Mutating a minibinder against a corrinoid adenosyltransferase

The binder covered a largely helical surface of a corrinoid adenosyltransferase from the PVC group of bacteria, where a small hydrophobic patch lay among acidic and polar side chains. The structures were models, and every effect on binding was inferred from how a predicted interface was rated, with nothing measured.

Target sequence: MPKIFTKTGDKGETGRFDGTRVPKNDPQMEVQGTIDECNSAIGVARAHIDDDQLDSILKNVQSLLLVAGSEVTNVGHDNRLPIITKENITMMEALIDDVEDGLDPLTNFILPAGGKASAHLHVARAASRKVERRLVSLRETSEVNPVLLAYFNRLSDTLFVLARHAAKLSGNKDEIWINPRNAY

Starting binder, 64 residues: GERKMVSKAPVITIRGVVISVAKFDDGKVELYVDGELVEEVDEDDVYEAVKKNVKKVKEELDAQ

The target's I57, M91, A94 and L95 formed the patch, with E87, E93, D97 and D98 nearby. The binder's first strand ran past target Q53, S56 and N60, making backbone hydrogen bonds, while its second strand and helix faced the stretch from E87 to D98. Each round mutated the parent sequence, meaning the best binder so far, and was compared with it.

Round 1 introduced P10A and E30A, and the calculation favored the pair. In the first strand, P10 had only grazed target N60, whereas A10 rested against target M91. Removing the proline ring may have let the strand settle toward the patch, although binder I12 lost touch with target Q53. Position 30, in the third strand, made no lasting contact in either form, but an indirect contribution could not be excluded. Both mutations entered the parent sequence.

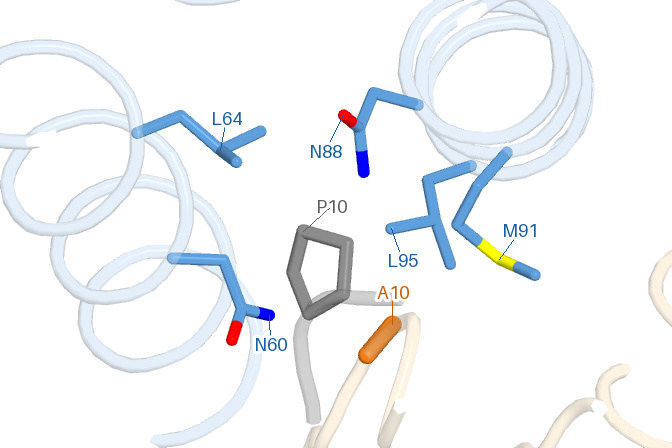
P10A with target N60, L64, N88, M91 and L95, showing the old side chain in gray, the new one in orange and target residues in blue. In every panel, a dashed line is a polar contact in that particular model; the text counts only contacts that most of the models share.

In round 2, V11F, I12M and E40Y were predicted to weaken binding greatly. The backbone of V11 had hydrogen-bonded to target N60, I12 had leaned on target L95, and E40, in the fourth strand, had no stable partner. The variant could not be placed reliably, so the cause remained unclear.

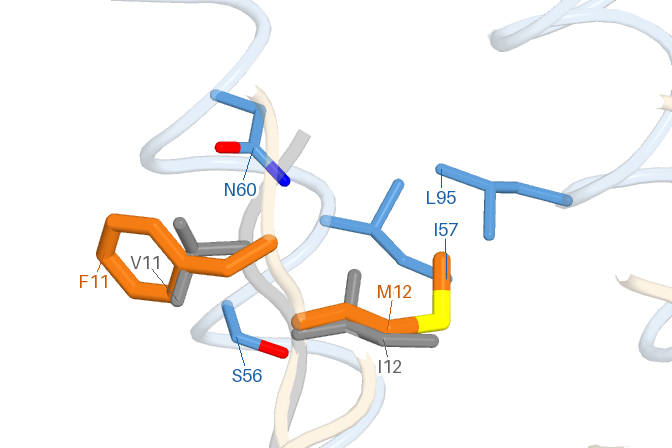
I12M and V11F laid onto the earlier pose, with target S56, I57, N60 and L95.

Round 3 combined A9D, V11T and K58Q, leaving predicted binding about the same. Position 9 stayed clear of the target, and T11 traded the backbone bond to target N60 for glancing contacts with N88 and M91. On the binder's helix, Q58 still touched target Q53 but lacked the lysine's hydrogen bond to it and salt bridge to D98. The binder shifted, and new contacts from its K8 and A10 perhaps offset the losses. The parent sequence was kept.

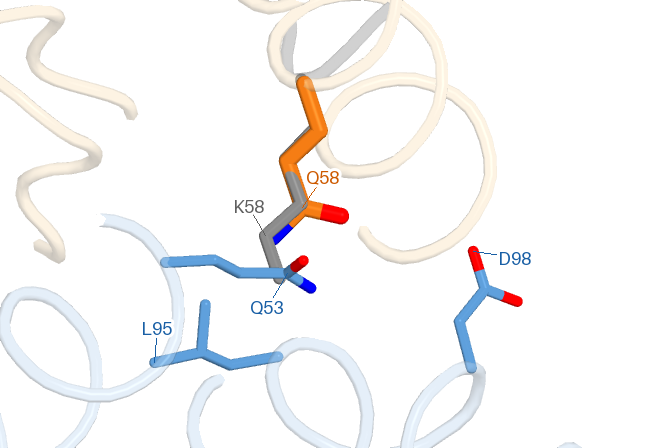
K58Q with target Q53, L95 and D98, the old binder laid onto the new pose.

With T13R and Y47P in round 4, the modelled interaction got much weaker, and no dependable pose emerged. T13 had touched target D52 and made backbone bonds to Q53 and S56. Y47 had stretched from the binder's helix across target T90, E93 and A94 to hydrogen-bond with D97. Proline offers neither that reach nor a hydroxyl, though the arginine may also have contributed.

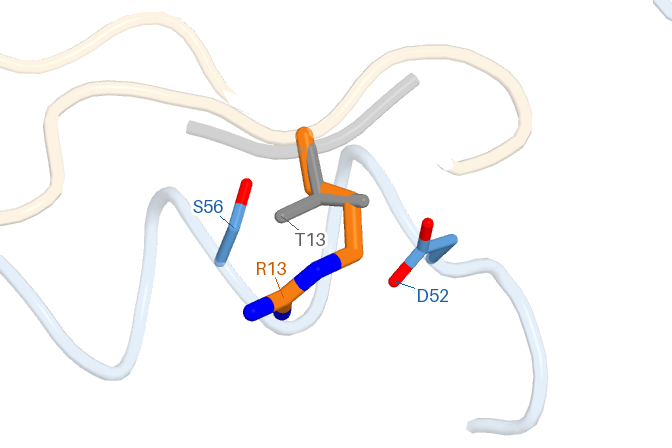
T13R with target D52 and S56.

Round 5 brought E43R, Y47M and V50F, a set strongly disfavored by the calculation. Arginine at loop position 43 might have relieved the repulsion between E43 and target E87, but no credible complex formed to show it. Methionine could not reproduce the tyrosine's bond to target D97, and phenylalanine may have crowded the space where V50 met target M91 and A94.

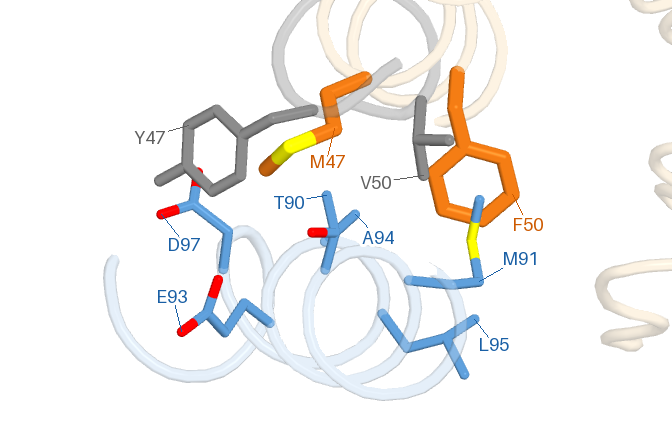
Y47M and V50F with target T90, M91, E93, A94, L95 and D97.

The mutations of round 6, T13K and V17E, were predicted to diminish binding sharply. Position 17, in the second strand, had made no lasting contact, and the variant's placement was uncertain. As with arginine, a long basic residue may have suited the strand beside target D52 and S56 less well than the β-branched threonine, but neither was tried alone.

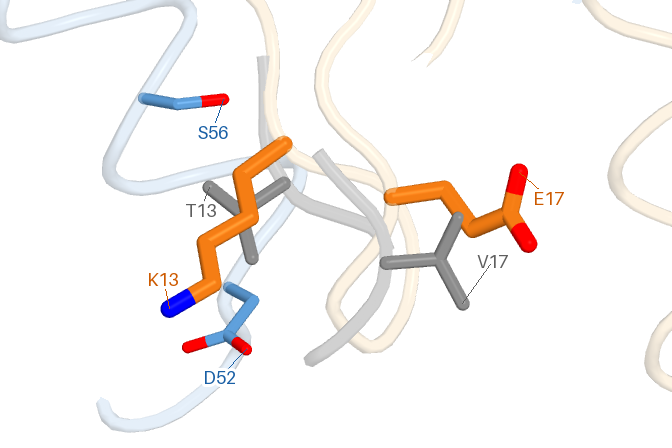
T13K and V17E with target D52 and S56.

Round 7 paired K23D with Y47T, and the calculation heavily disfavored them, yielding no trustworthy pose. K23, on the second strand, had formed a salt bridge with target E87, which aspartate would be expected to repel. Threonine was probably too short to span the tyrosine's contacts from target T90 to D97.

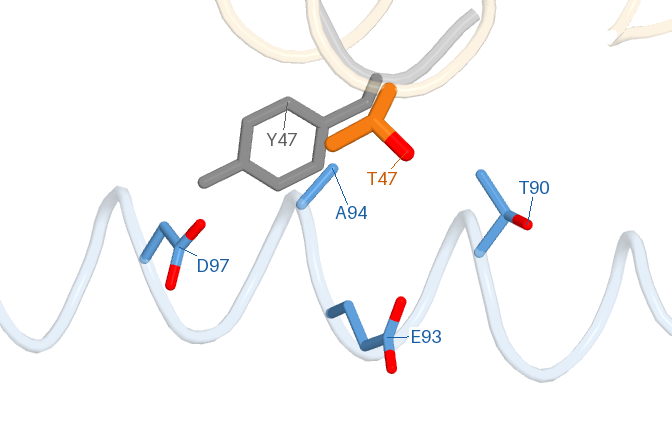
Y47T with target T90, E93, A94 and D97.

V21F and V50L, in round 8, made the modelled interaction far weaker. Both valines had touched target M91, one from the second strand and one from the helix. With no reliable structure, crowding was only an inference, but it fitted the earlier variant that enlarged position 50.

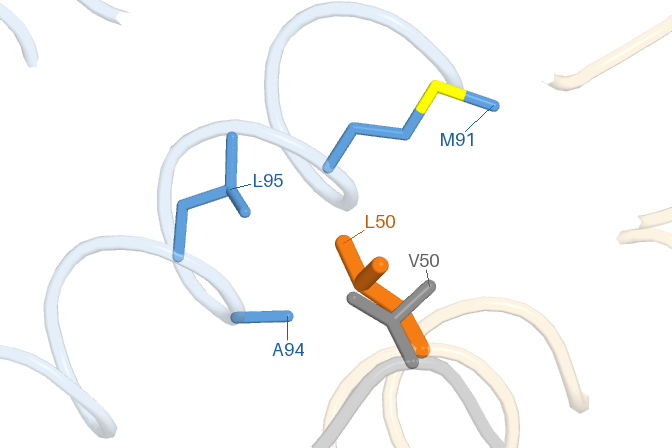
V50L with target M91, A94 and L95.

Round 9 tried A10Q, V11L and G16P, which were predicted to weaken binding severely and left the pose unresolved. Glutamine put a longer, polar group where A10 had met target M91, and leucine replaced the valine whose backbone bonded to target N60. Proline may have distorted the start of the second strand, where the G16 backbone had bonded to target D52.

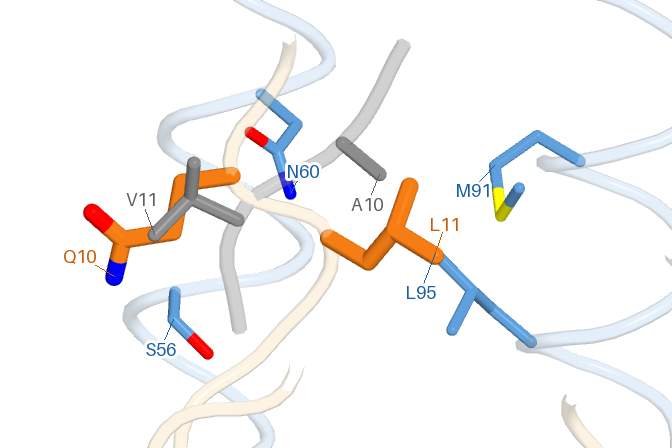
V11L and A10Q laid onto the earlier pose, with target S56, N60, M91 and L95.

In round 10, V11P, Y47N and V54Y were disfavored by the calculation. P11, which has no amide hydrogen, lost the bond to target N60 and only brushed that residue and M91. N47 kept target T90 and hydrogen-bonded to E93 but no longer reached A94 or D97. On the same helix, Y54 met target L95 where valine had met D98. The binder moved and T13 lost its backbone bond to target Q53, and the new contacts apparently did not compensate.

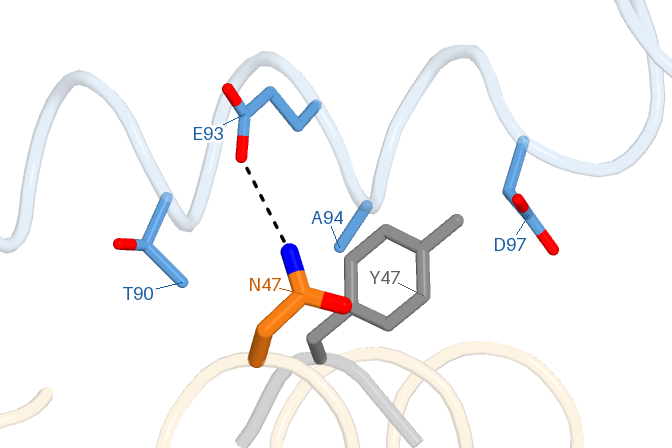
Y47N with target T90, E93, A94 and D97.

For K23I and K51I in round 11, the modelled interaction became much weaker. The lysines had formed salt bridges with target E87 and D97, respectively. No convincing pose remained, plausibly because isoleucine could not pair with either carboxylate.

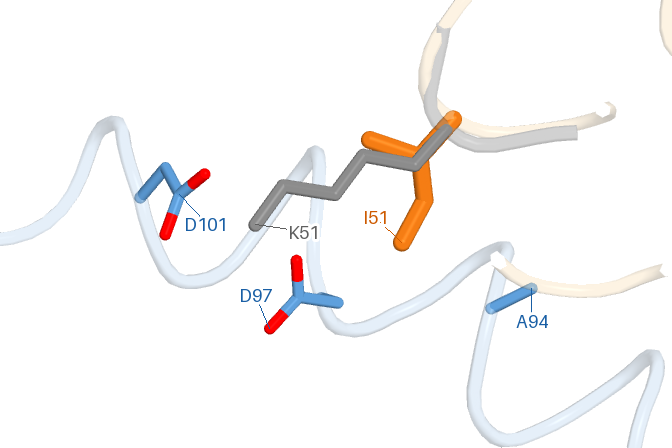
K51I laid onto the earlier pose, with target A94, D97 and D101.

Round 12 made V11F, D45N and N53H, which were predicted to boost binding greatly. In place of valine's backbone bond to target N60, F11 laid its ring against target M91, A94 and L95. The binder shifted, its S7 and A9 reaching target E87 and its T13 moving from target D52 to D98, while A10 and I12 gave up target M91 and L95. Binder positions 45 and 53 made no stable contacts, so covering the hydrophobic patch was the likeliest explanation. Yet V11F had also been in round 2, so its value apparently depended on the accompanying mutations. All three were carried forward.

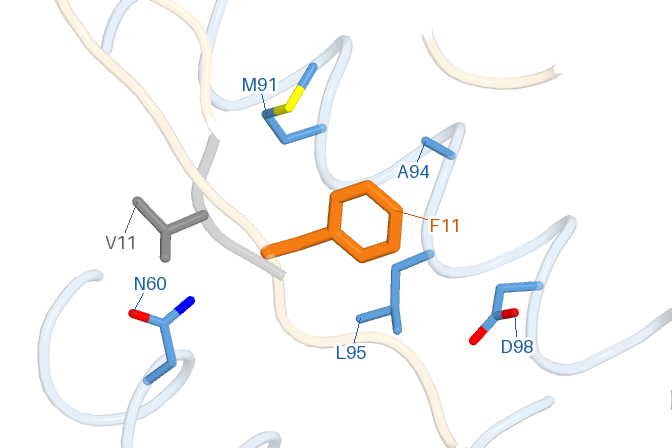
V11F with target N60, M91, A94, L95 and D98, the old binder laid onto the new pose.

The calculation strongly disfavored F11I and K51E in round 13, and gave no reliable placement. Isoleucine presumably covered target M91, A94 and L95 less well than the ring. K51 by then only skimmed target D97, but glutamate there could still have been repelled.

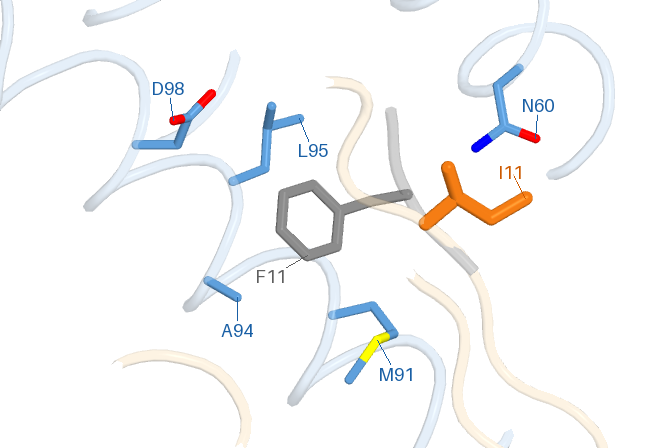
F11I laid onto the earlier pose, with target N60, M91, A94, L95 and D98.

Round 14 introduced M5I and I12M, and the modelled interaction got stronger. Loop position 5 had no lasting contact either way. I12 had touched target S56 and I57, whereas M12 lay along Q53 and S56, perhaps because a flexible, unbranched chain suited that polar edge in the shifted pose. Like V11F, I12M had fared differently in round 2. Both new mutations joined the parent sequence.

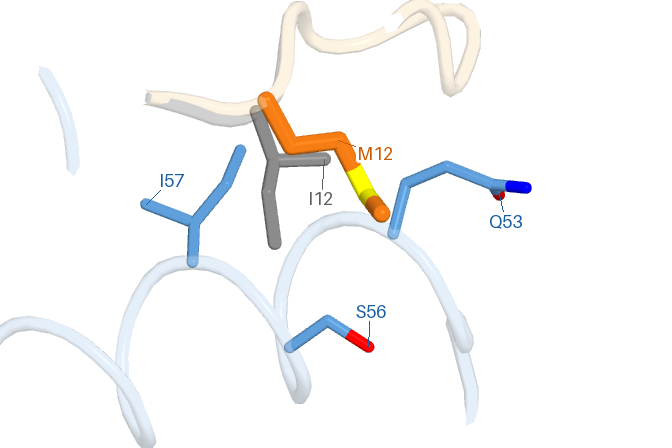
I12M with target Q53, S56 and I57.

In round 15, F11L and V21N were predicted to diminish binding substantially. L11 kept only target M91 of the ring's partners, and N21 lost target E87 while holding a polar amide against M91. The binder slid, restoring the T13 backbone bonds to target Q53 and S56 but pulling S7 and A9 off target E87. Those backbone bonds seemed a poor exchange for the hydrophobic contact.

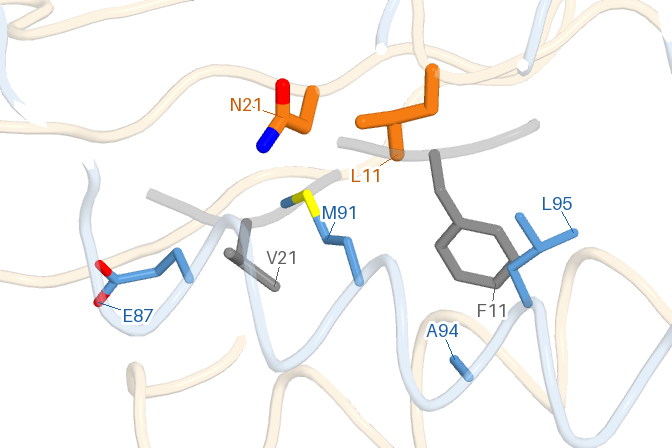
F11L and V21N with target E87, M91, A94 and L95.

Round 16 coupled F11L with M12A, and the modelled interaction was far weaker. Here leucine still reached target M91, A94 and L95, but A12 lost the methionine's contacts with target Q53 and S56 and merely grazed I57 and L95. Binder V50 and V54 gained contacts with target A94 and D98, yet both smaller side chains probably buried less surface.

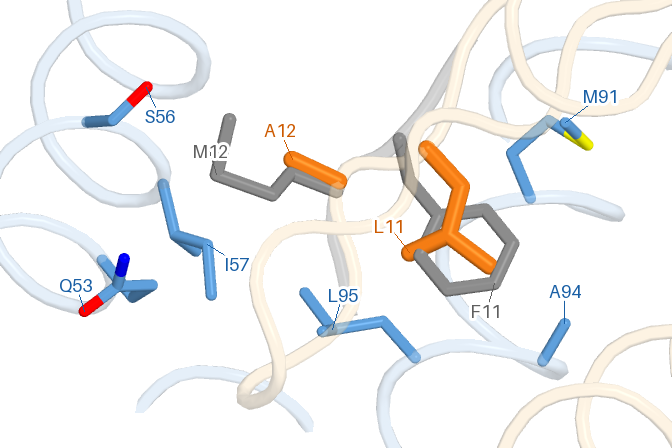
F11L and M12A with target Q53, S56, I57, M91, A94 and L95.

The best design was that of round 14, carrying M5I, P10A, V11F, I12M, E30A, D45N and N53H. Its interface was confidently modelled, and it was predicted to bind far more strongly than the starting binder.

Final sequence: GERKIVSKAAFMTIRGVVISVAKFDDGKVALYVDGELVEEVDEDNVYEAVKKHVKKVKEELDAQ

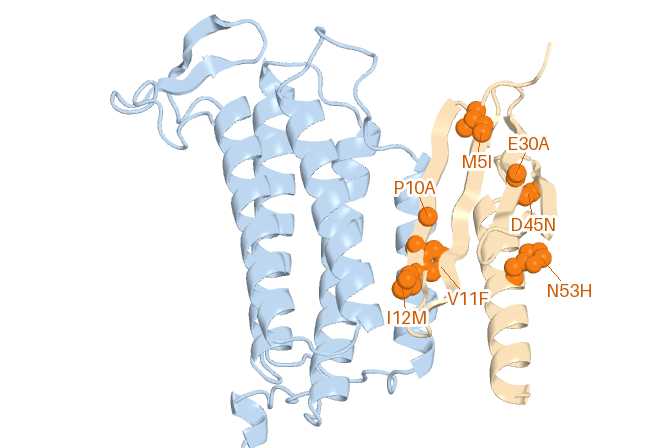
The whole final complex, with the target in pale blue, the binder in pale orange and side chains that differ from the start as orange spheres.

For this target, the predictions favored an aromatic ring at binder position 11 over target M91, A94 and L95, methionine at 12 along target Q53 and S56, and a compact hydrophobic residue at 21 beside target M91. Around that center, the favored design held target E87 with S7, A9 and K23, spanned target T90 to D97 with Y47, and paired K58 with target D98 and D101, although position 58 had tolerated glutamine in an earlier pose. Its T13 also met target D98, and I14 bonded to that residue through its backbone while touching target V99 and H165.

The predictions argued against smaller replacements for F11 or M12, extra bulk at 21 or 50, long basic residues at 13, prolines in the contacting strands or helix, and replacing Y47 or the lysines at 23 and 51, particularly with acids facing the target's acids. Since every mutation came with others, these preferences remained inferences from combinations.